The target is a Fic family protein from Bacillales. Its binding site is a largely hydrophobic helical surface, bordered by loops that offer side chains and backbone for hydrogen bonding. The binder is a 64-residue helical minibinder. Every structure and binding effect here comes from computation rather than measurement.

Target sequence: QYVLKLPSDTTFNLMTACKINSFISYNESLEWGVLRTGNVGIHGVDYTPTIPIESEVVSTLNAIRYSEGSLTYKALKYMYYAMRTQLFWDGNKRTAIVSANAIMMLNGLGIVNISEQQLEHWNQLLSEFYETNNDEKIIQWTYDNCVHGIDY

Starting binder: MITEEEIEEAVEKFADVMERLSPLDFEEALELFVIEMYELMKNPRYSEILQRAHDEYARRLASR

Structure prediction before any mutation:
Amino acid sequence: QYVLKLPSDTTFNLMTACKINSFISYNESLEWGVLRTGNVGIHGVDYTPTIPIESEVVSTLNAIRYSEGSLTYKALKYMYYAMRTQLFWDGNKRTAIVSANAIMMLNGLGIVNISEQQLEHWNQLLSEFYETNNDEKIIQWTYDNCVHGIDY
Amino acid sequence: MITEEEIEEAVEKFADVMERLSPLDFEEALELFVIEMYELMKNPRYSEILQRAHDEYARRLASR
């Protein structure tokens, strides 16, 4: 059984990401809850994510986990990394959004939520991020406009 | 096709989910949240529901 007692800052590990995807993508793809081993595409952008290599994913998740910054920032960093890398066969955007919200809610930090009025701008920023691999603009925008805390 | 009553019920249900997370251990809370958030995201108005549920949950916390 996957780890029950991990510290809150370890929710970024690969085993947790796979567990979340297994709930979301159960029976909806070739495999679920595991890193994909074949190609996928992202519609509408000139970018094809490479097949994830387990050791590189683990290294990136650790880099996010131990980086400077708030846990909210780390949740967003993970969310966009997961979206662009396309870690799984399917459900990557949903898994990334659910994962970021799980990290935030389980740590009392509120939610990240992109409203219908924000979708057009978000999709523009997301396309720029996919094509450039520069997450600074979309993370800052998301932090400033889409994060809703509990204690304010 | 989706009624406003159904939306209000979904808002209340998810606010209840948010409130139930605190007393659970990490694995139980993760499982509950992930399952319920996944189900919520099937609704085309999920972002509205999530936002309203969060607002209601925040109100409940402030009133404690």
């Amino acid at each position: 059984q996957y780890v029950l007692k991990l510290p809150s800052d370890t929710t970024f590990n690969l085993m947790t990401a796979c567990k979340i995807n297994s709930f979301i993508s159960y029976n909806e793809s070739l495999e679920w809850g595991v890193l994909r081993t074949g190609n996928v595409g992202i519609h509408g952008v000139d970018y094809t994510p490479t097949i994830p290599i387990e050791s590189e994913v683990v290294s990136t998740l650790n880099a996010i986990r131990y980086s400077e910054g708030s846990l909210t920032y780390k949740a967003l960093k993970y969310m966009y990394y997961a979206m662009r890398t396309q870690l799984f066969w399917d459900g990557n955007k949903r898994t990334a959004i659910v994962s970021a919200n799980a990290i935030m809610m389980l740590n009392g930090l509120g939610i990240v939520n992109i409203s219908e009025q924000q979708l057009e701008h978000w999709n523009q920023l997301l396309s720029e991020f996919y094509e450039t691999n520069n997450d600074e603009k979309i993370i800052q925008w998301t932090y400033d406009n889409c994060v809703h805390g509990i204690d304010y | 096709m989706i009624t406003e009553e159904e939306i209000e019920e979904a808002v209340e249900k998810f606010a209840d989910v948010m409130e139930r997370l605190s007393p659970l251990d990490f694995e139980e809370a993760l499982e509950l949240f992930v399952i319920e958030m996944y189900e919520l995201m099937k609704n085309p108005r999920y972002s509205e529901i999530l936002q309203r549920a969060h607002d209601e949950y925040a109100r409940r916390l402030a009133s404690r």

## Position 50

Binder L50, in helix 3, rests on target I111 and N113. What would you expect from L50->Q? Expect roughly unchanged binding. Glutamine keeps those contacts and hydrogen-bonds to target N101 and N113, perhaps just offsetting the cost of burying an amide. Leucine stays.

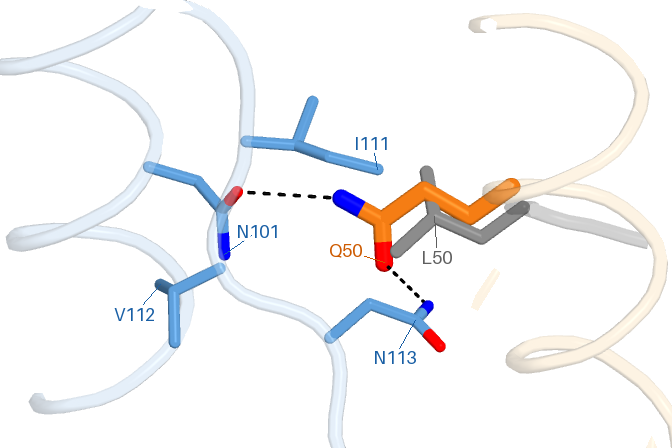
L50->Q near target N101, I111 and N113, with the old side chain gray, the new one orange and target residues blue. Only one of the repeated predictions is pictured each time, with dashes for its possible hydrogen bonds; some don't hold up in repeat predictions, and the text doesn't count them.

## A charge at 50

Is binding lost with L50->R, at that same spot on target I111 and N113? Yes, predicted binding falls sharply. The variant cannot be placed on the target with confidence; arginine may be too long, or its charge too costly to bury.

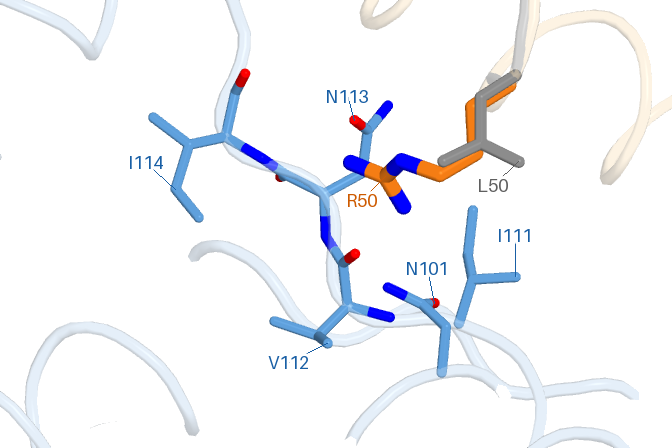
L50->R laid onto the earlier design's pose, near target N101, I111 and N113.

## Position 31

Binder E31, in helix 2, lies against target F23. What consequence does E31->L have? Essentially none is predicted. Leucine also meets F23, so extra hydrophobicity seems to add little here.

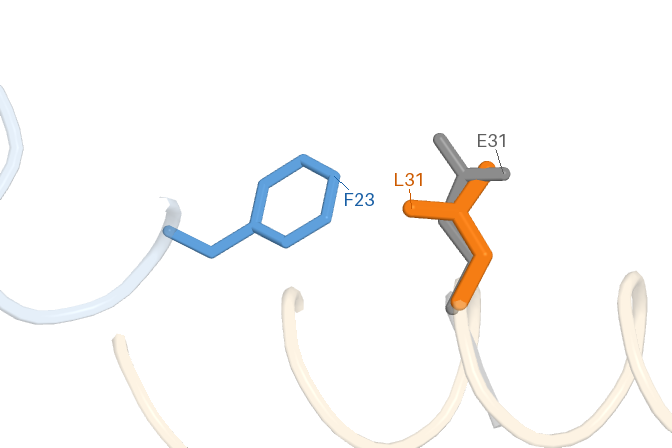
E31->L beside target F23.

## Positions 27 and 31

Binder E27 forms a salt bridge with target K19, while E31 touches target F23. What would you expect from E27->Q + E31->Q? Expect similar binding. Q27 hydrogen-bonds to K19 and Q31 still meets F23, suggesting that these charges are dispensable.

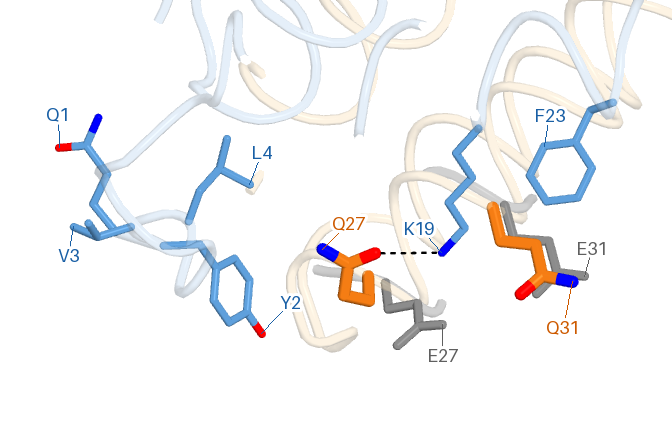
E27->Q + E31->Q near target K19 and F23.

## Positions 27 and 57

Besides E27's bridge to target K19, the binder has Y57 in helix 3, covering target M105 and I150. Is binding lost with E27->F + Y57->V? Yes, predicted binding declines. Neither new residue holds a steady contact, and binder L21 and Y38 lose their links to target M105 and E28. Valine probably lacks tyrosine's reach, though either substitution could be responsible.

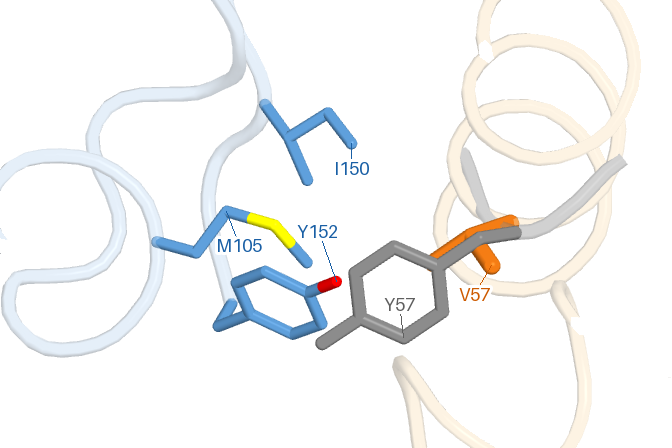
Y57->V near target M105, I150 and Y152.

## Position 63

Binder S63, near the chain's end, has no lasting contact with the target. What consequence does S63->K have? Predicted binding stays level. Lysine finds no partner either, presumably being too far away.

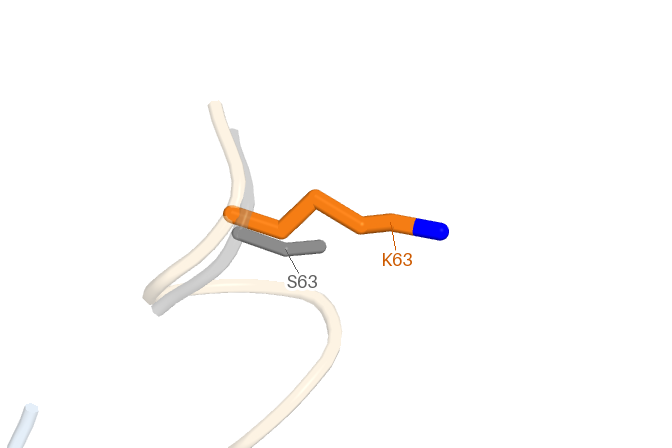
S63->K, with no target residue close enough to draw.

## Position 46

Binder Y46, in helix 3, only grazes target I97 and N113. What would you expect from Y46->F? Expect little change. Phenylalanine still brushes N113, so the hydroxyl appears to contribute little.

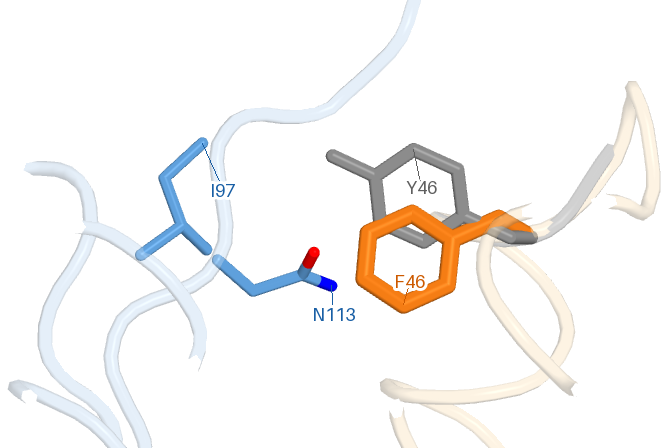
Y46->F near target I97 and N113.

## Positions 21 and 30

Binder L21, in helix 1, leans on target M105, and L30, in helix 2, on target I20 and L106. Is binding lost with L21->Q + L30->Y? Yes, it is predicted to weaken. Y30 reaches further, adding target T10, T16 and A102, but Q21 scarcely meets M105, and binder E31 and V34 leave target F23. The ring may displace helix 2, or glutamine may cover methionine poorly; this pair cannot tell us which.

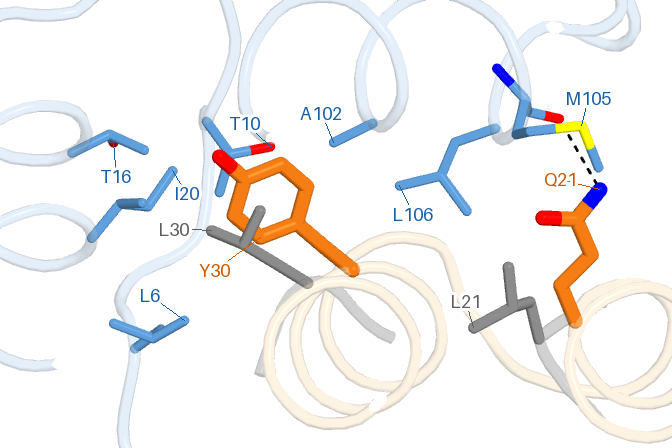
L21->Q + L30->Y near target T10, I20, M105 and L106.

## Positions 33 and 57

Binder F33, in helix 2, sits on target N101, A102 and M105, and Y57 covers target M105 and I150. What consequence does F33->N + Y57->Q have? Predicted binding becomes much weaker. The binder shifts, N33 meets only target L106, and Q57 has no stable partner. Replacing both rings with amides probably strips the hydrophobic cover from M105, which binder L21 also leaves.

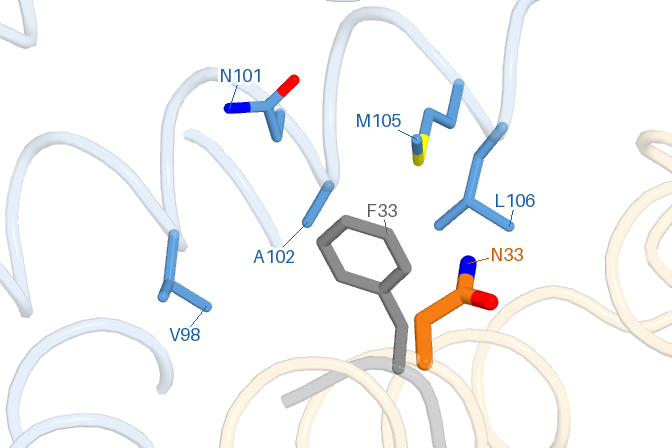
F33->N near target N101, A102, M105 and L106.

## Position 54

Binder H54, in helix 3, contacts target I111 and H148 and hydrogen-bonds to the backbone of target H148 and G149. What would you expect from H54->F? Expect stronger binding, probably. Phenylalanine gives up the hydrogen bonds but nestles against target M105, G110, I111, H148 and G149. Glycines, having no side chain, let a ring lie close, and this packing apparently outweighs the polar bonds. The variant becomes the best design so far.

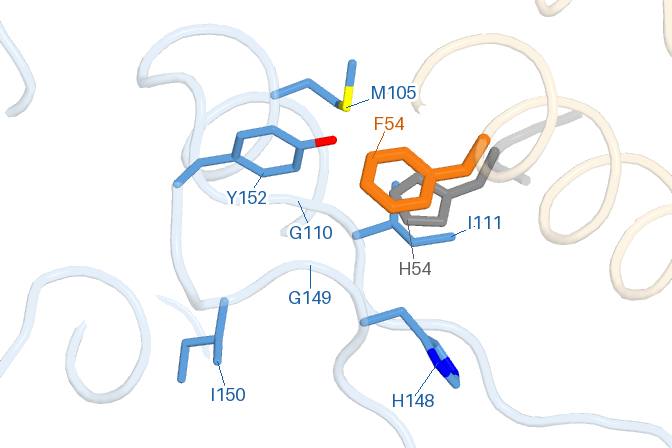
H54->F among target M105, G110, I111, H148 and G149.

## Position 35

In the best design so far, I35 of helix 2 touches target F23. Is binding lost with I35->E? No, it is preserved in the prediction. Glutamate also lies against F23, probably through its carbon stem. Isoleucine stays.

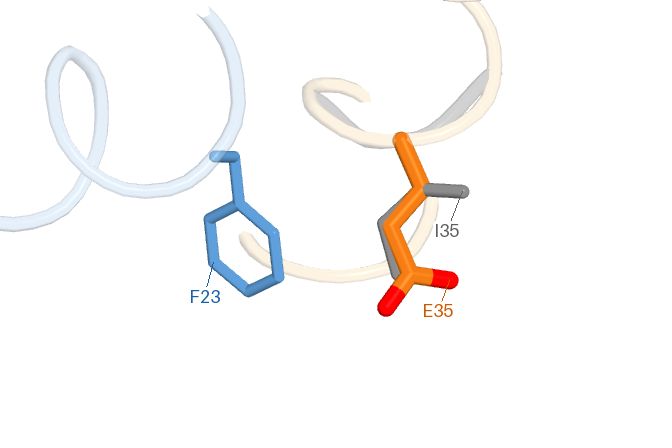
I35->E beside target F23.

## Positions 38 and 45

Binder Y38, in helix 2, rests on target I24 and hydrogen-bonds to target E28, while R45, in a loop, has no steady partner. What consequence does Y38->S + R45->M have? Predicted binding becomes stronger. Serine only skims target F23, I24 and V98, and methionine makes no lasting contact. Elsewhere, binder M37 gains target N101 and Q51 bonds to target N113. Less bulk might let the helices settle, but the contacts offer no clear explanation, and neither substitution can claim the credit alone. Both are carried forward.

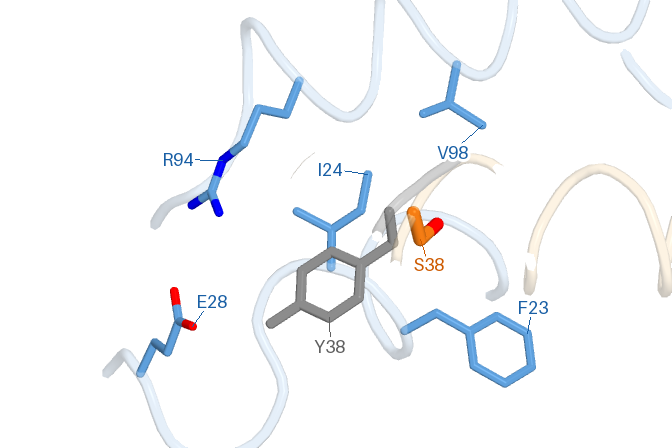
Y38->S near target F23, I24, E28 and V98.

## Positions 38 and 54

Binder S38 now skims target F23, I24 and V98, while F54 fills the hollow between target M105, I111 and residues 148 to 150. What would you expect from S38->L + F54->T? Expect much weaker binding. Leucine meets F23 and I24, but threonine reaches only I111, and binder L21, M41 and Q51 lose contacts. The emptied hollow is the likelier cause, though leucine may contribute.

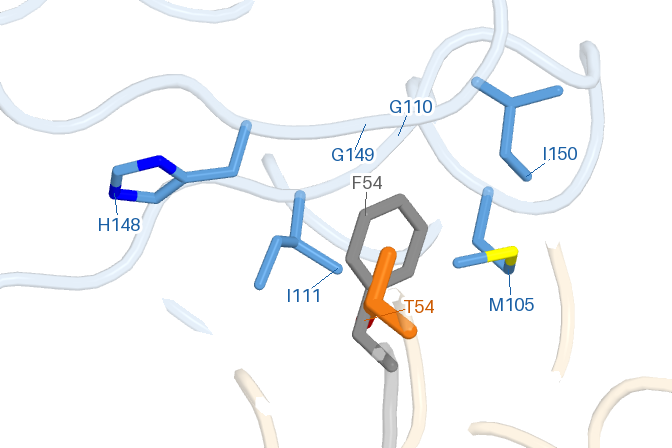
F54->T among target M105, I111, H148 and I150.

## Positions 38 and 50

Binder S38 lies lightly by target F23 and I24, and L50 rests on target I111 and N113. Is binding lost with S38->K + L50->F? No, predicted binding holds. Lysine touches I24 and hydrogen-bonds to F23's backbone, while phenylalanine adds target N101. Position 50 seems to accept varied uncharged side chains, which points to arginine's charge or length, rather than bulk alone, as its problem.

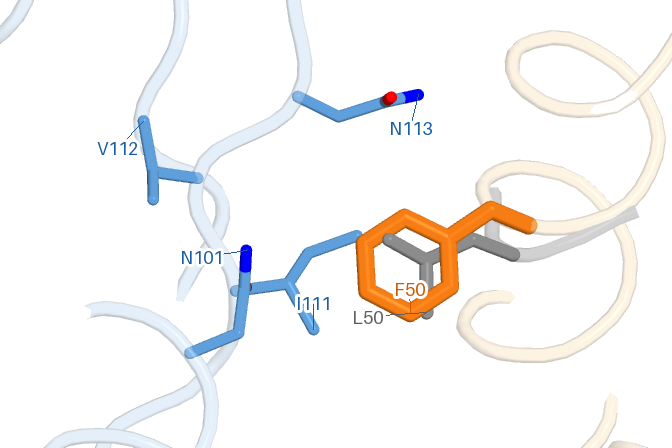
L50->F near target N101, I111 and N113.

## Positions 26 and 35

Binder F26, in helix 2, touches target S8 and L106, and I35 touches target F23. What consequence does F26->R + I35->E have? Hardly any is predicted. Arginine merely brushes L106, glutamate keeps F23, and binder E31 gains a salt bridge to target K19. Both positions are probably exposed enough to tolerate charge.

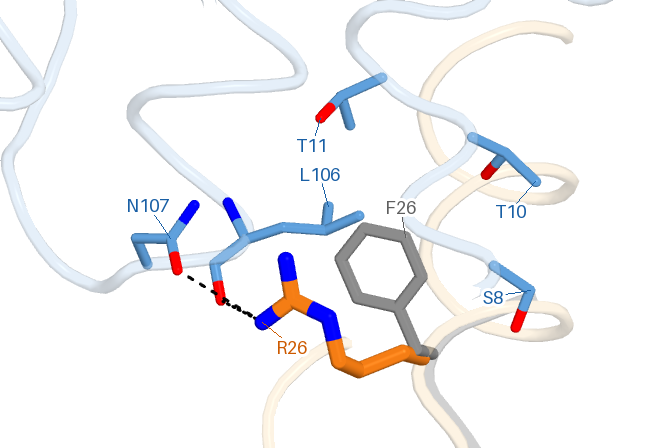
F26->R near target S8, T10 and L106.

## Positions 30 and 54

Binder L30 contacts target L106, and F54 spans target M105, I111 and their neighboring loop residues. What would you expect from L30->I + F54->H? Expect far weaker binding. Isoleucine keeps L106 and adds target T11. Histidine regains its backbone hydrogen bonds but loses M105, G110 and I150, and binder L21, A29 and L61 lose contacts too. This agrees with the earlier preference for phenylalanine, although isoleucine's share is unknown.

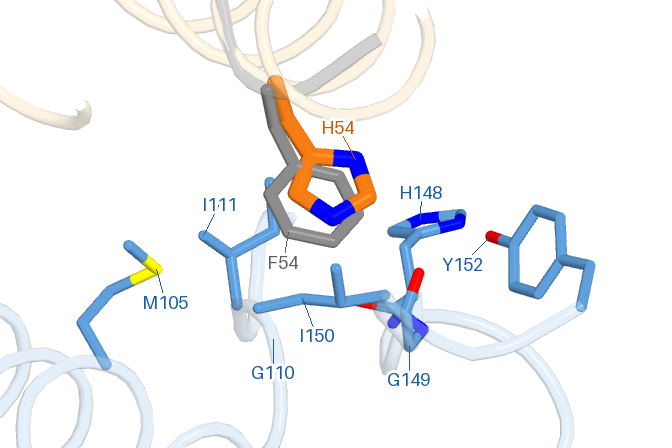
F54->H among target M105, I111, H148 and G149.

## Position 30

Is binding lost with L30->R, replacing the leucine against target L106? No, predicted binding is about the same. Arginine still meets L106, probably using its long stem while its charge stays in water. Leucine is retained.

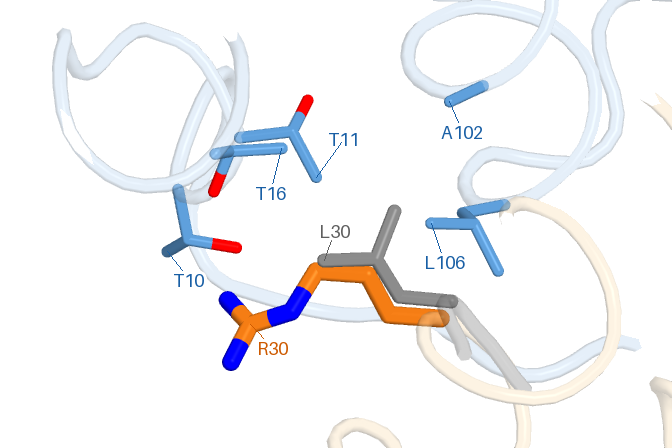
L30->R near target T11, A102 and L106.

## What the target wants

The best design overall carries H54->F + Y38->S + R45->M. It is predicted to bind better than the starting binder, with a confidently modelled interface.

Final binder: MITEEEIEEAVEKFADVMERLSPLDFEEALELFVIEMSELMKNPMYSEILQRAFDEYARRLASR

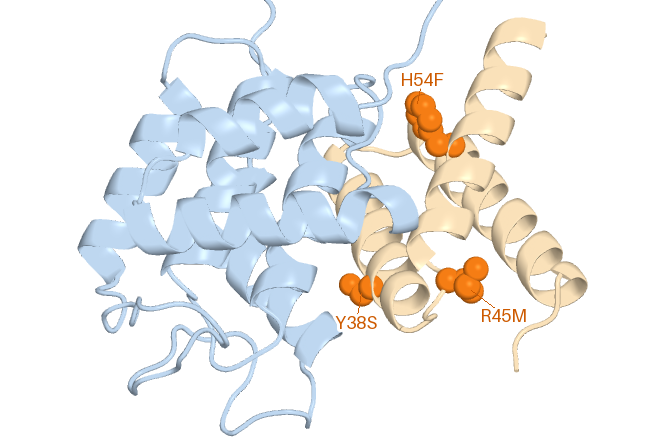
The final complex, with the target pale blue, the binder pale orange and the changed side chains as orange spheres.

The predictions favor hydrophobic cover around target M105. The clearest preference is phenylalanine at binder position 54, over a hydrogen-bonding histidine. Binder L21, F33 and Y57 complete that cover, and variants that shrink them or make them polar fare worse, though each was changed only alongside another substitution.

Binder V34, M37 and M41 extend the packing across target I20, V98 and I97, while S47 and Q51 hydrogen-bond to target N113; none of these was varied. Position 50 accepts uncharged side chains, and serine at 38 is favored together with methionine at 45. Positions 26, 30, 31 and 35 tolerate charge, and the salt bridge from 27 appears optional.

The predictions argue against arginine at 50, against small or polar residues at 54, and against removing the rings at 33 and 57 together.